# Mutating a minibinder against MntR

A methionine, flanked by a lysine and a proline, sits in a helix of the bacterial transcriptional regulator MntR. This protein is the target of a 68-residue helical minibinder.

Target sequence: MENNHVKLSQSLEDYLEMVHMLRLANGIARVKDIAAALSVKMPSVAKAILELKKLGLVTQEPYSGVELTEEGRKAAADVLNRHILLKGFLIRLGVSEAIADKDACCMEHILSAETLSTIEDFMKKGNEGVVAKKANALKAKKGK

Starting binder: QTLTEELVDRIDDEAGWFIIQGYQFVEEHLGGDAEERFDELAEAYSDAVEEEAERLLREDREAREAAQ

The two are predicted to dock like this:
Amino acid sequence: MENNHVKLSQSLEDYLEMVHMLRLANGIARVKDIAAALSVKMPSVAKAILELKKLGLVTQEPYSGVELTEEGRKAAADVLNRHILLKGFLIRLGVSEAIADKDACCMEHILSAETLSTIEDFMKKGNEGVVAKKANALKAKKGK
Amino acid sequence: QTLTEELVDRIDDEAGWFIIQGYQFVEEHLGGDAEERFDELAEAYSDAVEEEAERLLREDREAREAAQ
Repeated sequence: MENNHVKLSQSLEDYLEMVHMLRLANGIARVKDIAAALSVKMPSVAKAILELKKLGLVTQEPYSGVELTEEGRKAAADVLNRHILLKGFLIRLGVSEAIADKDACCMEHILSAETLSTIEDFMKKGNEGVVAKKANALKAKKGK
Repeated sequence: QTLTEELVDRIDDEAGWFIIQGYQFVEEHLGGDAEERFDELAEAYSDAVEEEAERLLREDREAREAAQ
């Protein structure tokens, strides 16, 4: 369902990604820090974490914050990789970093798997040892 | 990190865990009307914890500065 563009999965993906980022940055993802980072109140975080627990993506114990399960780490990495791909794509199109980051956050939840895969292929071919004049000639065809 | 900052982190962690357990209990045993009511209680509890944590940190900072 989440990979089928349901809006609730968008919200949960944002929370899952934030848990992942906080653990990478600080070694721990505290509920208060998740709330601050997403500019939401503690009840919203608590309900989202409960849903992620029911999905088997996170665990929580007293005094240890929110931790990712193995499946949670895989899902969080997938969301982060989509963000990085889309942000890089937008920057390559000439979008400023701040705007590209904001738009990538919105786009990563609504694009189909076909579109994401096509963008990924396009970005990979643009990074190959292609001569500069081919890059300047706009490689729309094979990057799809 | 001071001992007071460590205490505040533990308080915040306990508050977060308690609220999540509360939602789980309400969901499993009480139903939708209770969830809406619990939102109000959880928010009030969270606000009170934040206020107390801020007070502890402020008093600790002031005491340390006065001792210097």

All structures and binding effects here come from computation rather than measurement. Each mutant is made from the current lead and compared with it, beginning with the starting binder.

## D39→I

Problem: True or false: D39→I is predicted to outperform the current lead in binding MntR.

Solution: False, it is predicted to underperform. In binder helix 2, aspartate forms a salt bridge with target K47, whereas isoleucine only grazes target P43. Losing contact with K47 may explain the setback, though binder E43 also loses its bridge to target K41.

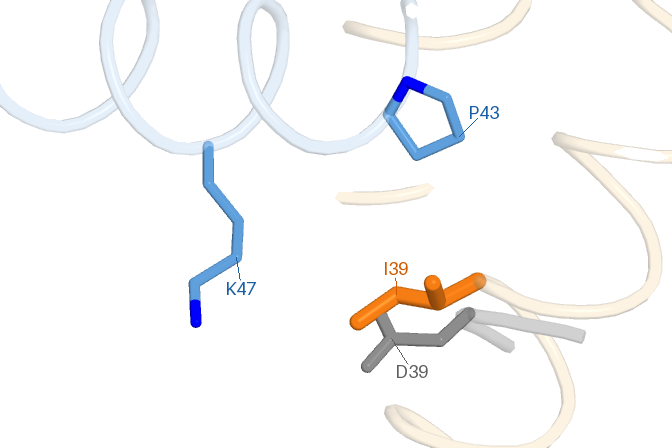
D39→I, with the old side chain gray, the new one orange, and target P43 and K47 blue. In every panel, a dashed line is a polar contact in that particular model; the text follows the consensus of the predictions, so the two can differ.

## W17→M

Problem: Is the W17→M mutant expected to bind less well than the current lead?

Solution: No, comparable binding is expected. In binder helix 1, tryptophan rests against target Q60, E61 and P62. Methionine still reaches Q60 and P62, suggesting that a smaller nonpolar group suffices.

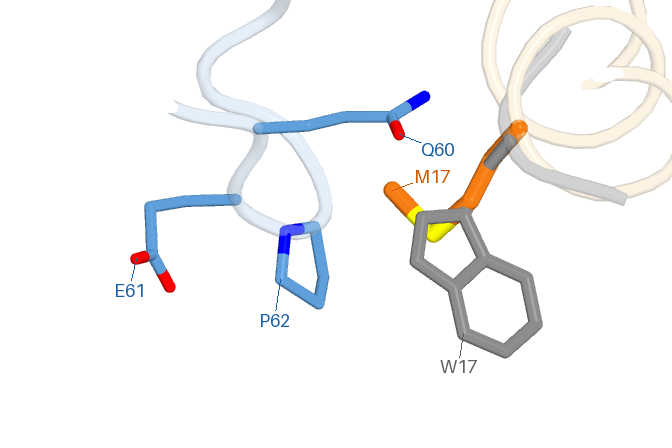
W17→M beside target Q60, E61 and P62.

## E43→D

Problem: In your view, does E43→D make the modelled binder stick better?

Solution: No, predicted binding stays roughly where it was. The shorter acid in helix 2 stops packing against target K41 but keeps the salt bridge to it.

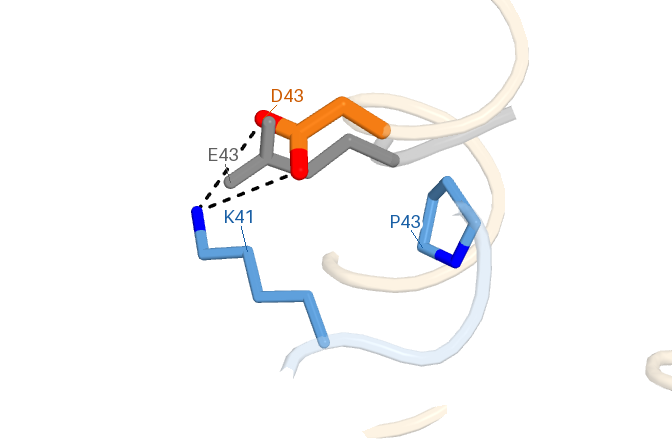
E43→D beside target K41 and P43.

## D9→V, I20→V and Y23→V

Problem: Are D9→V, I20→V and Y23→V together predicted to help or hurt?

Solution: They are predicted to hurt. Along binder helix 1, V9 gives up the salt bridge to target R30, V20 retains target A46, I49 and Q60, and V23 keeps target A46 and K47 but loses P43. Lost charge and reach are plausible causes, but no mutation can be singled out.

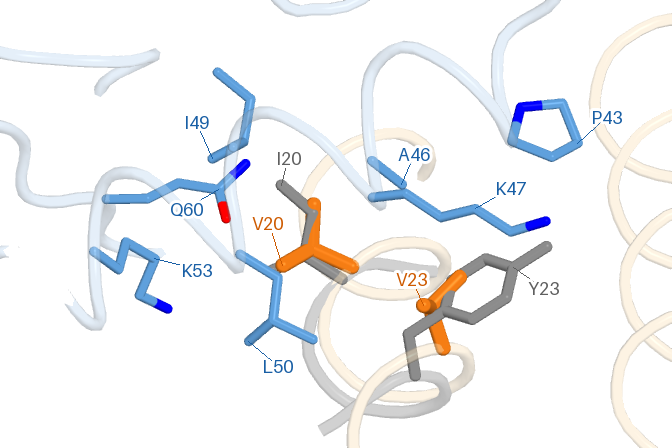
I20→V and Y23→V among target P43, A46, K47, I49 and Q60.

## I19→V, E27→R and E43→V

Problem: True or false: the mutant with I19→V, E27→R and E43→V is expected to outperform the current lead.

Solution: False, the two are expected to tie. Binder E27, in helix 1, pairs with target K54 but lies near the like-charged E51. Arginine pairs with E51 instead and leans on target K47 and L50. Binder V19 firms up a faint contact with target M42, while V43 trades the bridge to target K41 for packing against P43. Gains and losses may cancel.

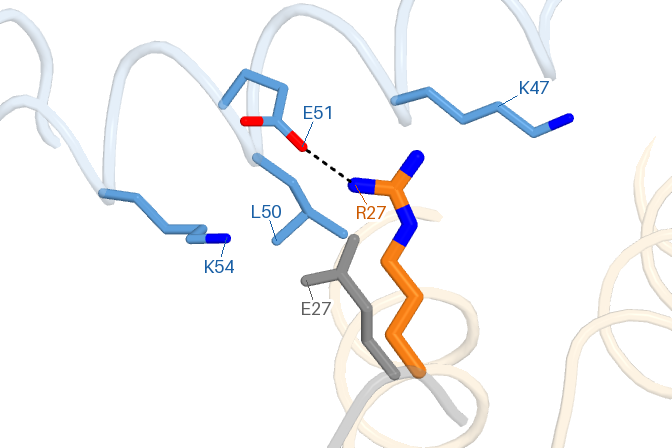
E27→R beside target K47, L50, E51 and K54.

## D12→I

Problem: Would one anticipate weaker predicted binding from D12→I?

Solution: No, similar binding is predicted. This helix 1 position loses its salt bridge to target K32 but still lies against that lysine and now reaches target M42. Nonpolar contact may compensate for the lost charge pair.

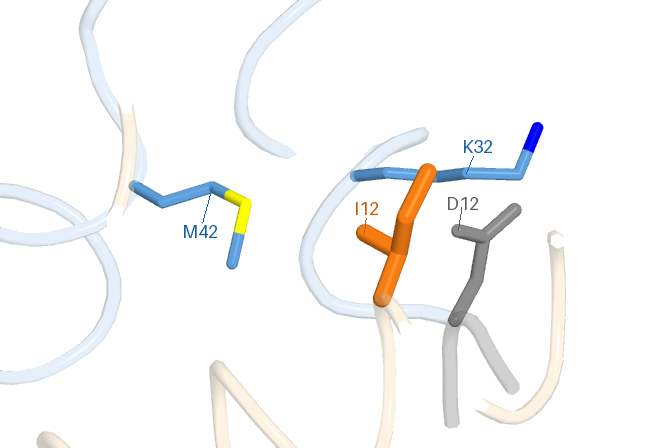
D12→I beside target K32 and M42.

## E43→Q

Problem: Would you say E43→Q tightens the binder's predicted hold?

Solution: No, computed binding is about the same. Neutral glutamine gives up the salt bridge to target K41 and rests against K41 and P43, so the charge appears dispensable.

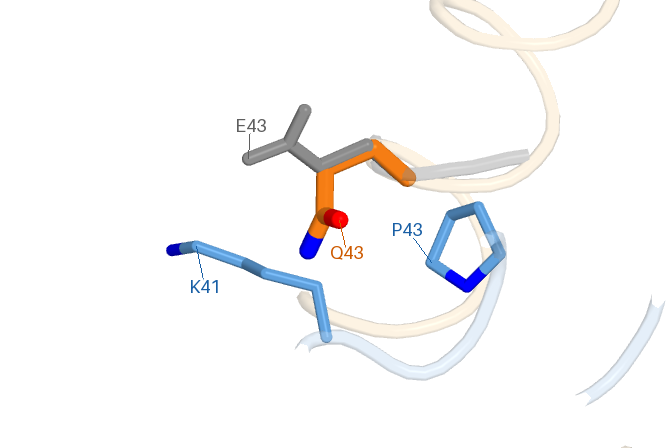
E43→Q beside target K41 and P43.

## D39→Y

Problem: Does D39→Y help or hurt predicted binding?

Solution: Neither. Tyrosine replaces the salt bridge to target K47 with packing against K47 and P43 and a hydrogen bond to target S44. Unlike isoleucine, it stays engaged with K47, which may be why it is tolerated.

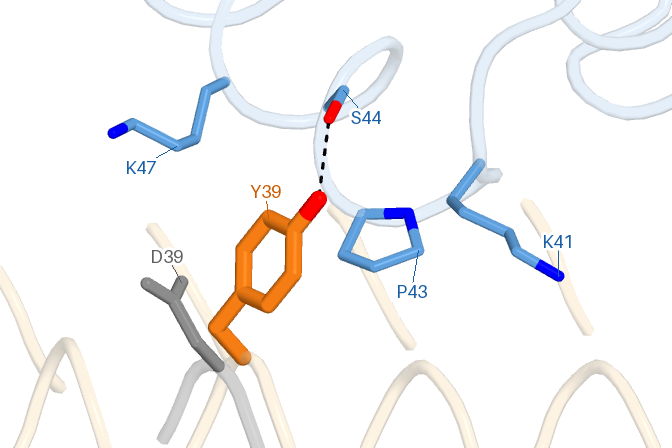
D39→Y among target K41, P43, S44 and K47.

## D12→W, E14→M and I20→T

Problem: True or false: combining D12→W, E14→M and I20→T is predicted to beat the current lead.

Solution: True, it is predicted to bind better, and this mutant becomes the current lead. Binder W12 drops the salt bridge to target K32 and spans K32 and M42. Binder M14 stays against target Y63 without glutamate's hydrogen bond. At position 20, packing against target A46, I49 and Q60 gives way to contact with L50 and a hydrogen bond to the A46 backbone. Tryptophan's broad ring and threonine's hydroxyl may both contribute, but the gain belongs to the set.

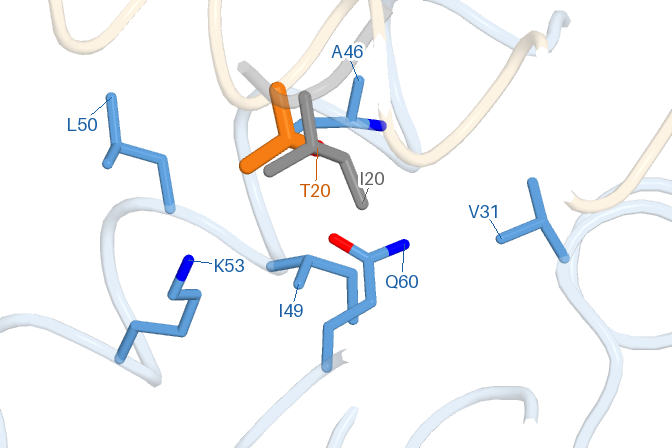
I20→T among target A46, I49, L50 and Q60.

## D9→R, D13→E and I19→W

Problem: Would the mutant with D9→R, D13→E and I19→W be expected to bind less well?

Solution: Yes, far weaker binding is predicted. In the current lead, binder D9 pairs with target K32; arginine forfeits that bridge and brings positive charge near target R30. Binder E13 keeps the bridge to R30. At position 19, tryptophan retains target A46 but shifts from M42 to P43, and binder A15 loses M42 too. Repulsion and excess bulk are both plausible causes.

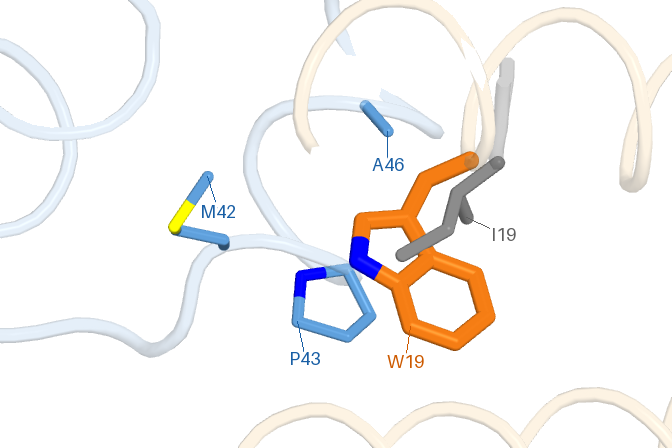
I19→W beside target M42, P43 and A46.

## I19→L

Problem: What is your view: does I19→L make the modelled binder stick better?

Solution: Yes, it improves predicted binding and is carried forward. Isoleucine contacts target M42 and A46, while leucine contacts M42 and P43, and binder V49 now meets M42 as well. The two side chains are the same size, so leucine's more distant branch point probably fits this nonpolar patch better.

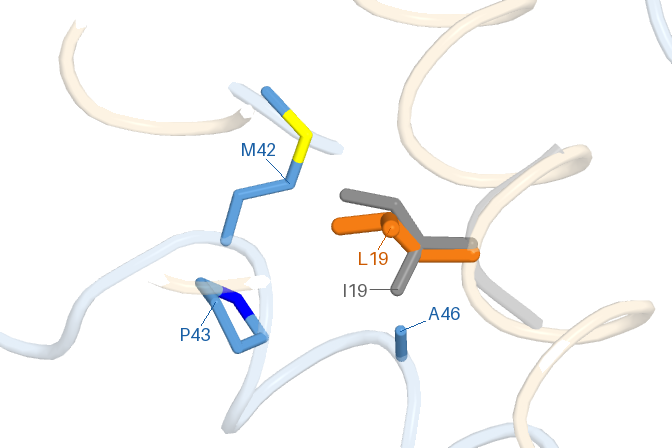
I19→L beside target M42, P43 and A46.

## E6→D

Problem: Is E6→D expected to help or hurt?

Solution: Neither, by prediction. Early in helix 1, neither acid makes lasting contact with the target. Binder R10 loses both its hydrogen bond to the target Y63 backbone and its unfavorable closeness to target R30.

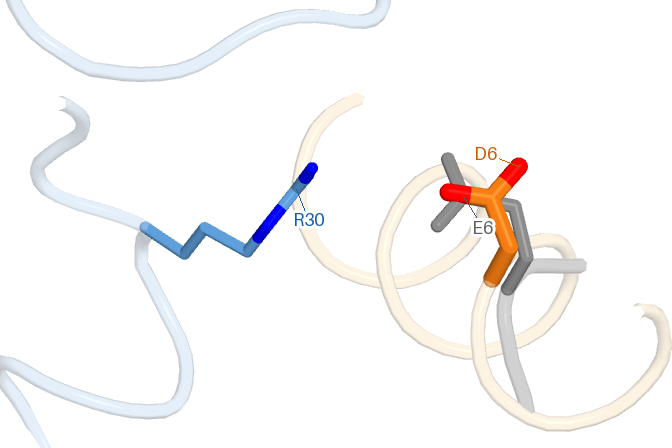
E6→D with target R30.

## Q24→E

Problem: True or false: Q24→E is computed to outperform the current lead.

Solution: False, the computed result is a tie. Both side chains extend from helix 1 to lie against target L50. Their shapes are alike, and the new charge finds no partner.

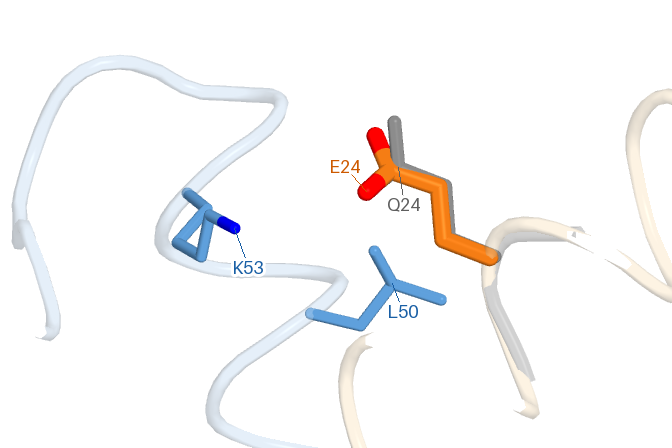
Q24→E beside target L50 and K53.

## R10→G

Problem: Would one anticipate R10→G to weaken computed binding?

Solution: No, comparable binding is expected. Glycine in helix 1 loses arginine's hydrogen bond to the target Y63 backbone but also removes a positive charge near target R30. These effects may offset each other.

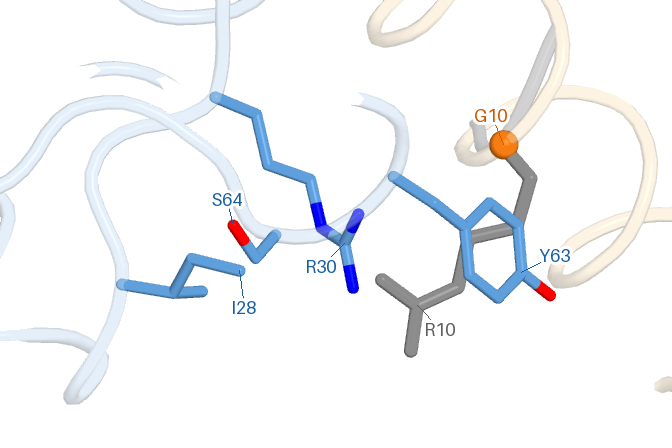
R10→G with target R30, Y63 and S64.

## G16→A

Problem: Do you think G16→A gives the binder a better predicted grip?

Solution: Yes, computed binding improves, and the mutation joins the current lead. Glycine only brushes target V31, M42, A46 and Q60, whereas alanine settles against V31. Binder V8 gains target K32, W12 gains target A35, and D13 hydrogen-bonds to the target G65 backbone, although D9 loses its bridge to K32. The methyl group probably fills a small gap and may steady helix 1.

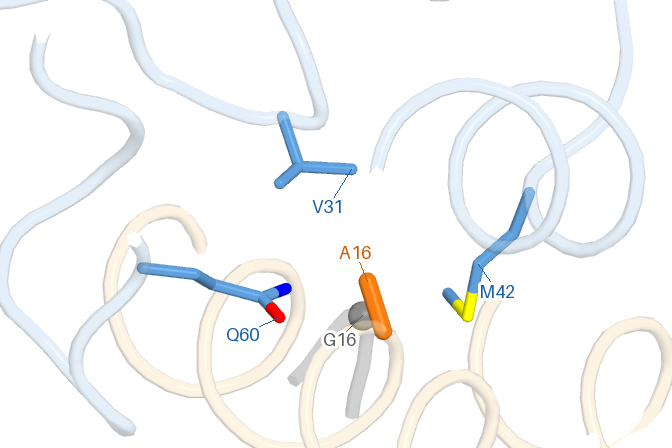
G16→A among target V31, M42 and Q60.

## E6→A, T20→I and R37→I

Problem: Do E6→A, T20→I and R37→I together help or hurt?

Solution: They hurt predicted binding. In this lead, binder E6 has a salt bridge to target R30, which alanine removes. Binder I20 regains target A46, I49 and Q60 packing but sacrifices L50 and the hydrogen bond to the A46 backbone. Position 37, in helix 2, has no stable target contact either way. The lost polar links may be responsible, though neither is tested alone.

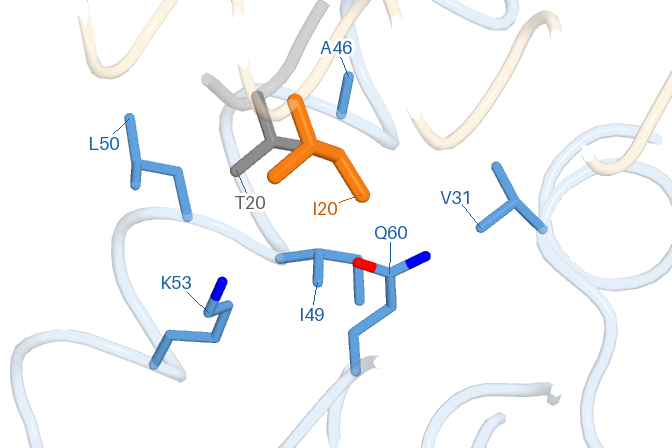
T20→I among target A46, I49, L50 and Q60.

## A15→V

Problem: True or false: A15→V is predicted to bind better than the current lead.

Solution: False, it is predicted to bind worse. Both residues contact target M42, and binder A16 now does too, but binder E6, V8 and W12 lose target R30, K32 and V31, respectively. The bulkier, branched valine may nudge helix 1 out of place.

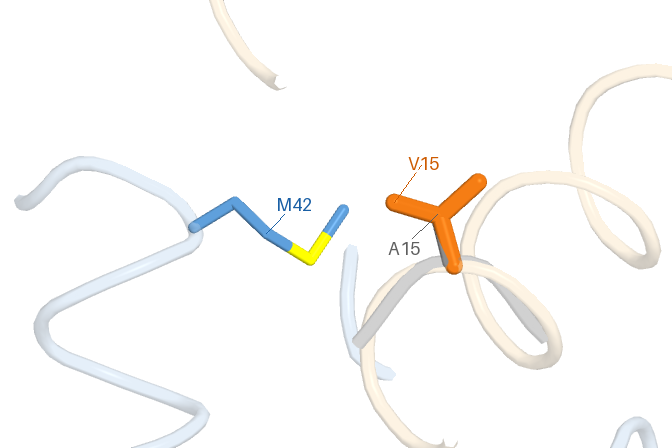
A15→V beside target M42.

## W17→F

Problem: Is the W17→F mutant expected to bind less well than the current lead?

Solution: No, comparable binding is predicted, so W17 stays. Phenylalanine keeps target Q60 and P62 and adds E61. As with methionine, a smaller nonpolar side chain seems enough to cover this surface.

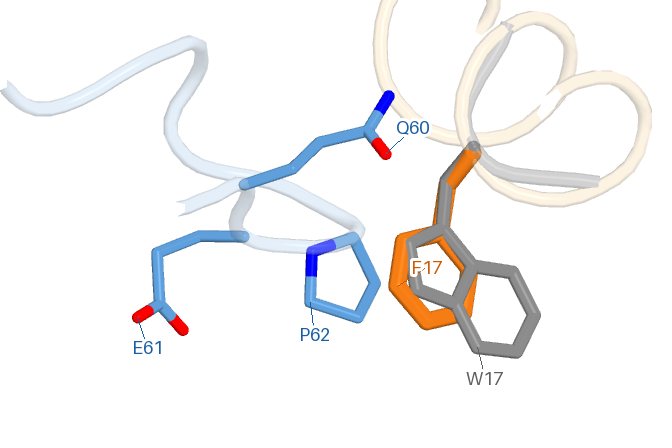
W17→F beside target Q60, E61 and P62.

## What MntR wants from a binder

The best design carries D12→W, E14→M, G16→A, I19→L and I20→T, and is predicted to bind far better than the start, with a confidently modelled interface.

Final binder: QTLTEELVDRIWDMAAWFLTQGYQFVEEHLGGDAEERFDELAEAYSDAVEEEAERLLREDREAREAAQ

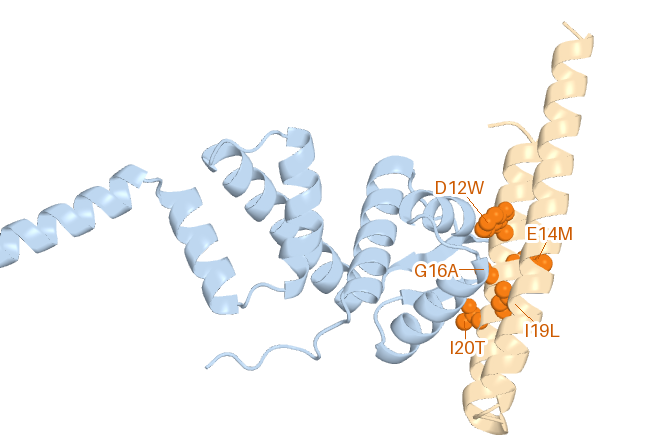
The final complex, with the target pale blue, the binder pale orange, and side chains that differ from the start as orange spheres.

The predictions favor a close nonpolar fit around target M42, P43 and V31. Leucine at binder position 19 and alanine at 16 each help on their own, and alanine suits 15 better than valine. Binder A42, S46 and V49 complete the cover from helix 2. Binder W12, M14 and T20 are favored as a group, with threonine hydrogen-bonding to the target backbone.

Around this core, the favored design sets acids against basic target residues: binder E6 and D13 meet R30, and binder D39 meets K47, where tyrosine also serves. Binder position 17 accepts several sizeable nonpolar side chains, and 43 need not be charged. The predictions argue against isoleucine at 39 and valine at 15 and, less certainly because they come in combinations, against arginine at 9, tryptophan at 19, and valine or isoleucine at 20.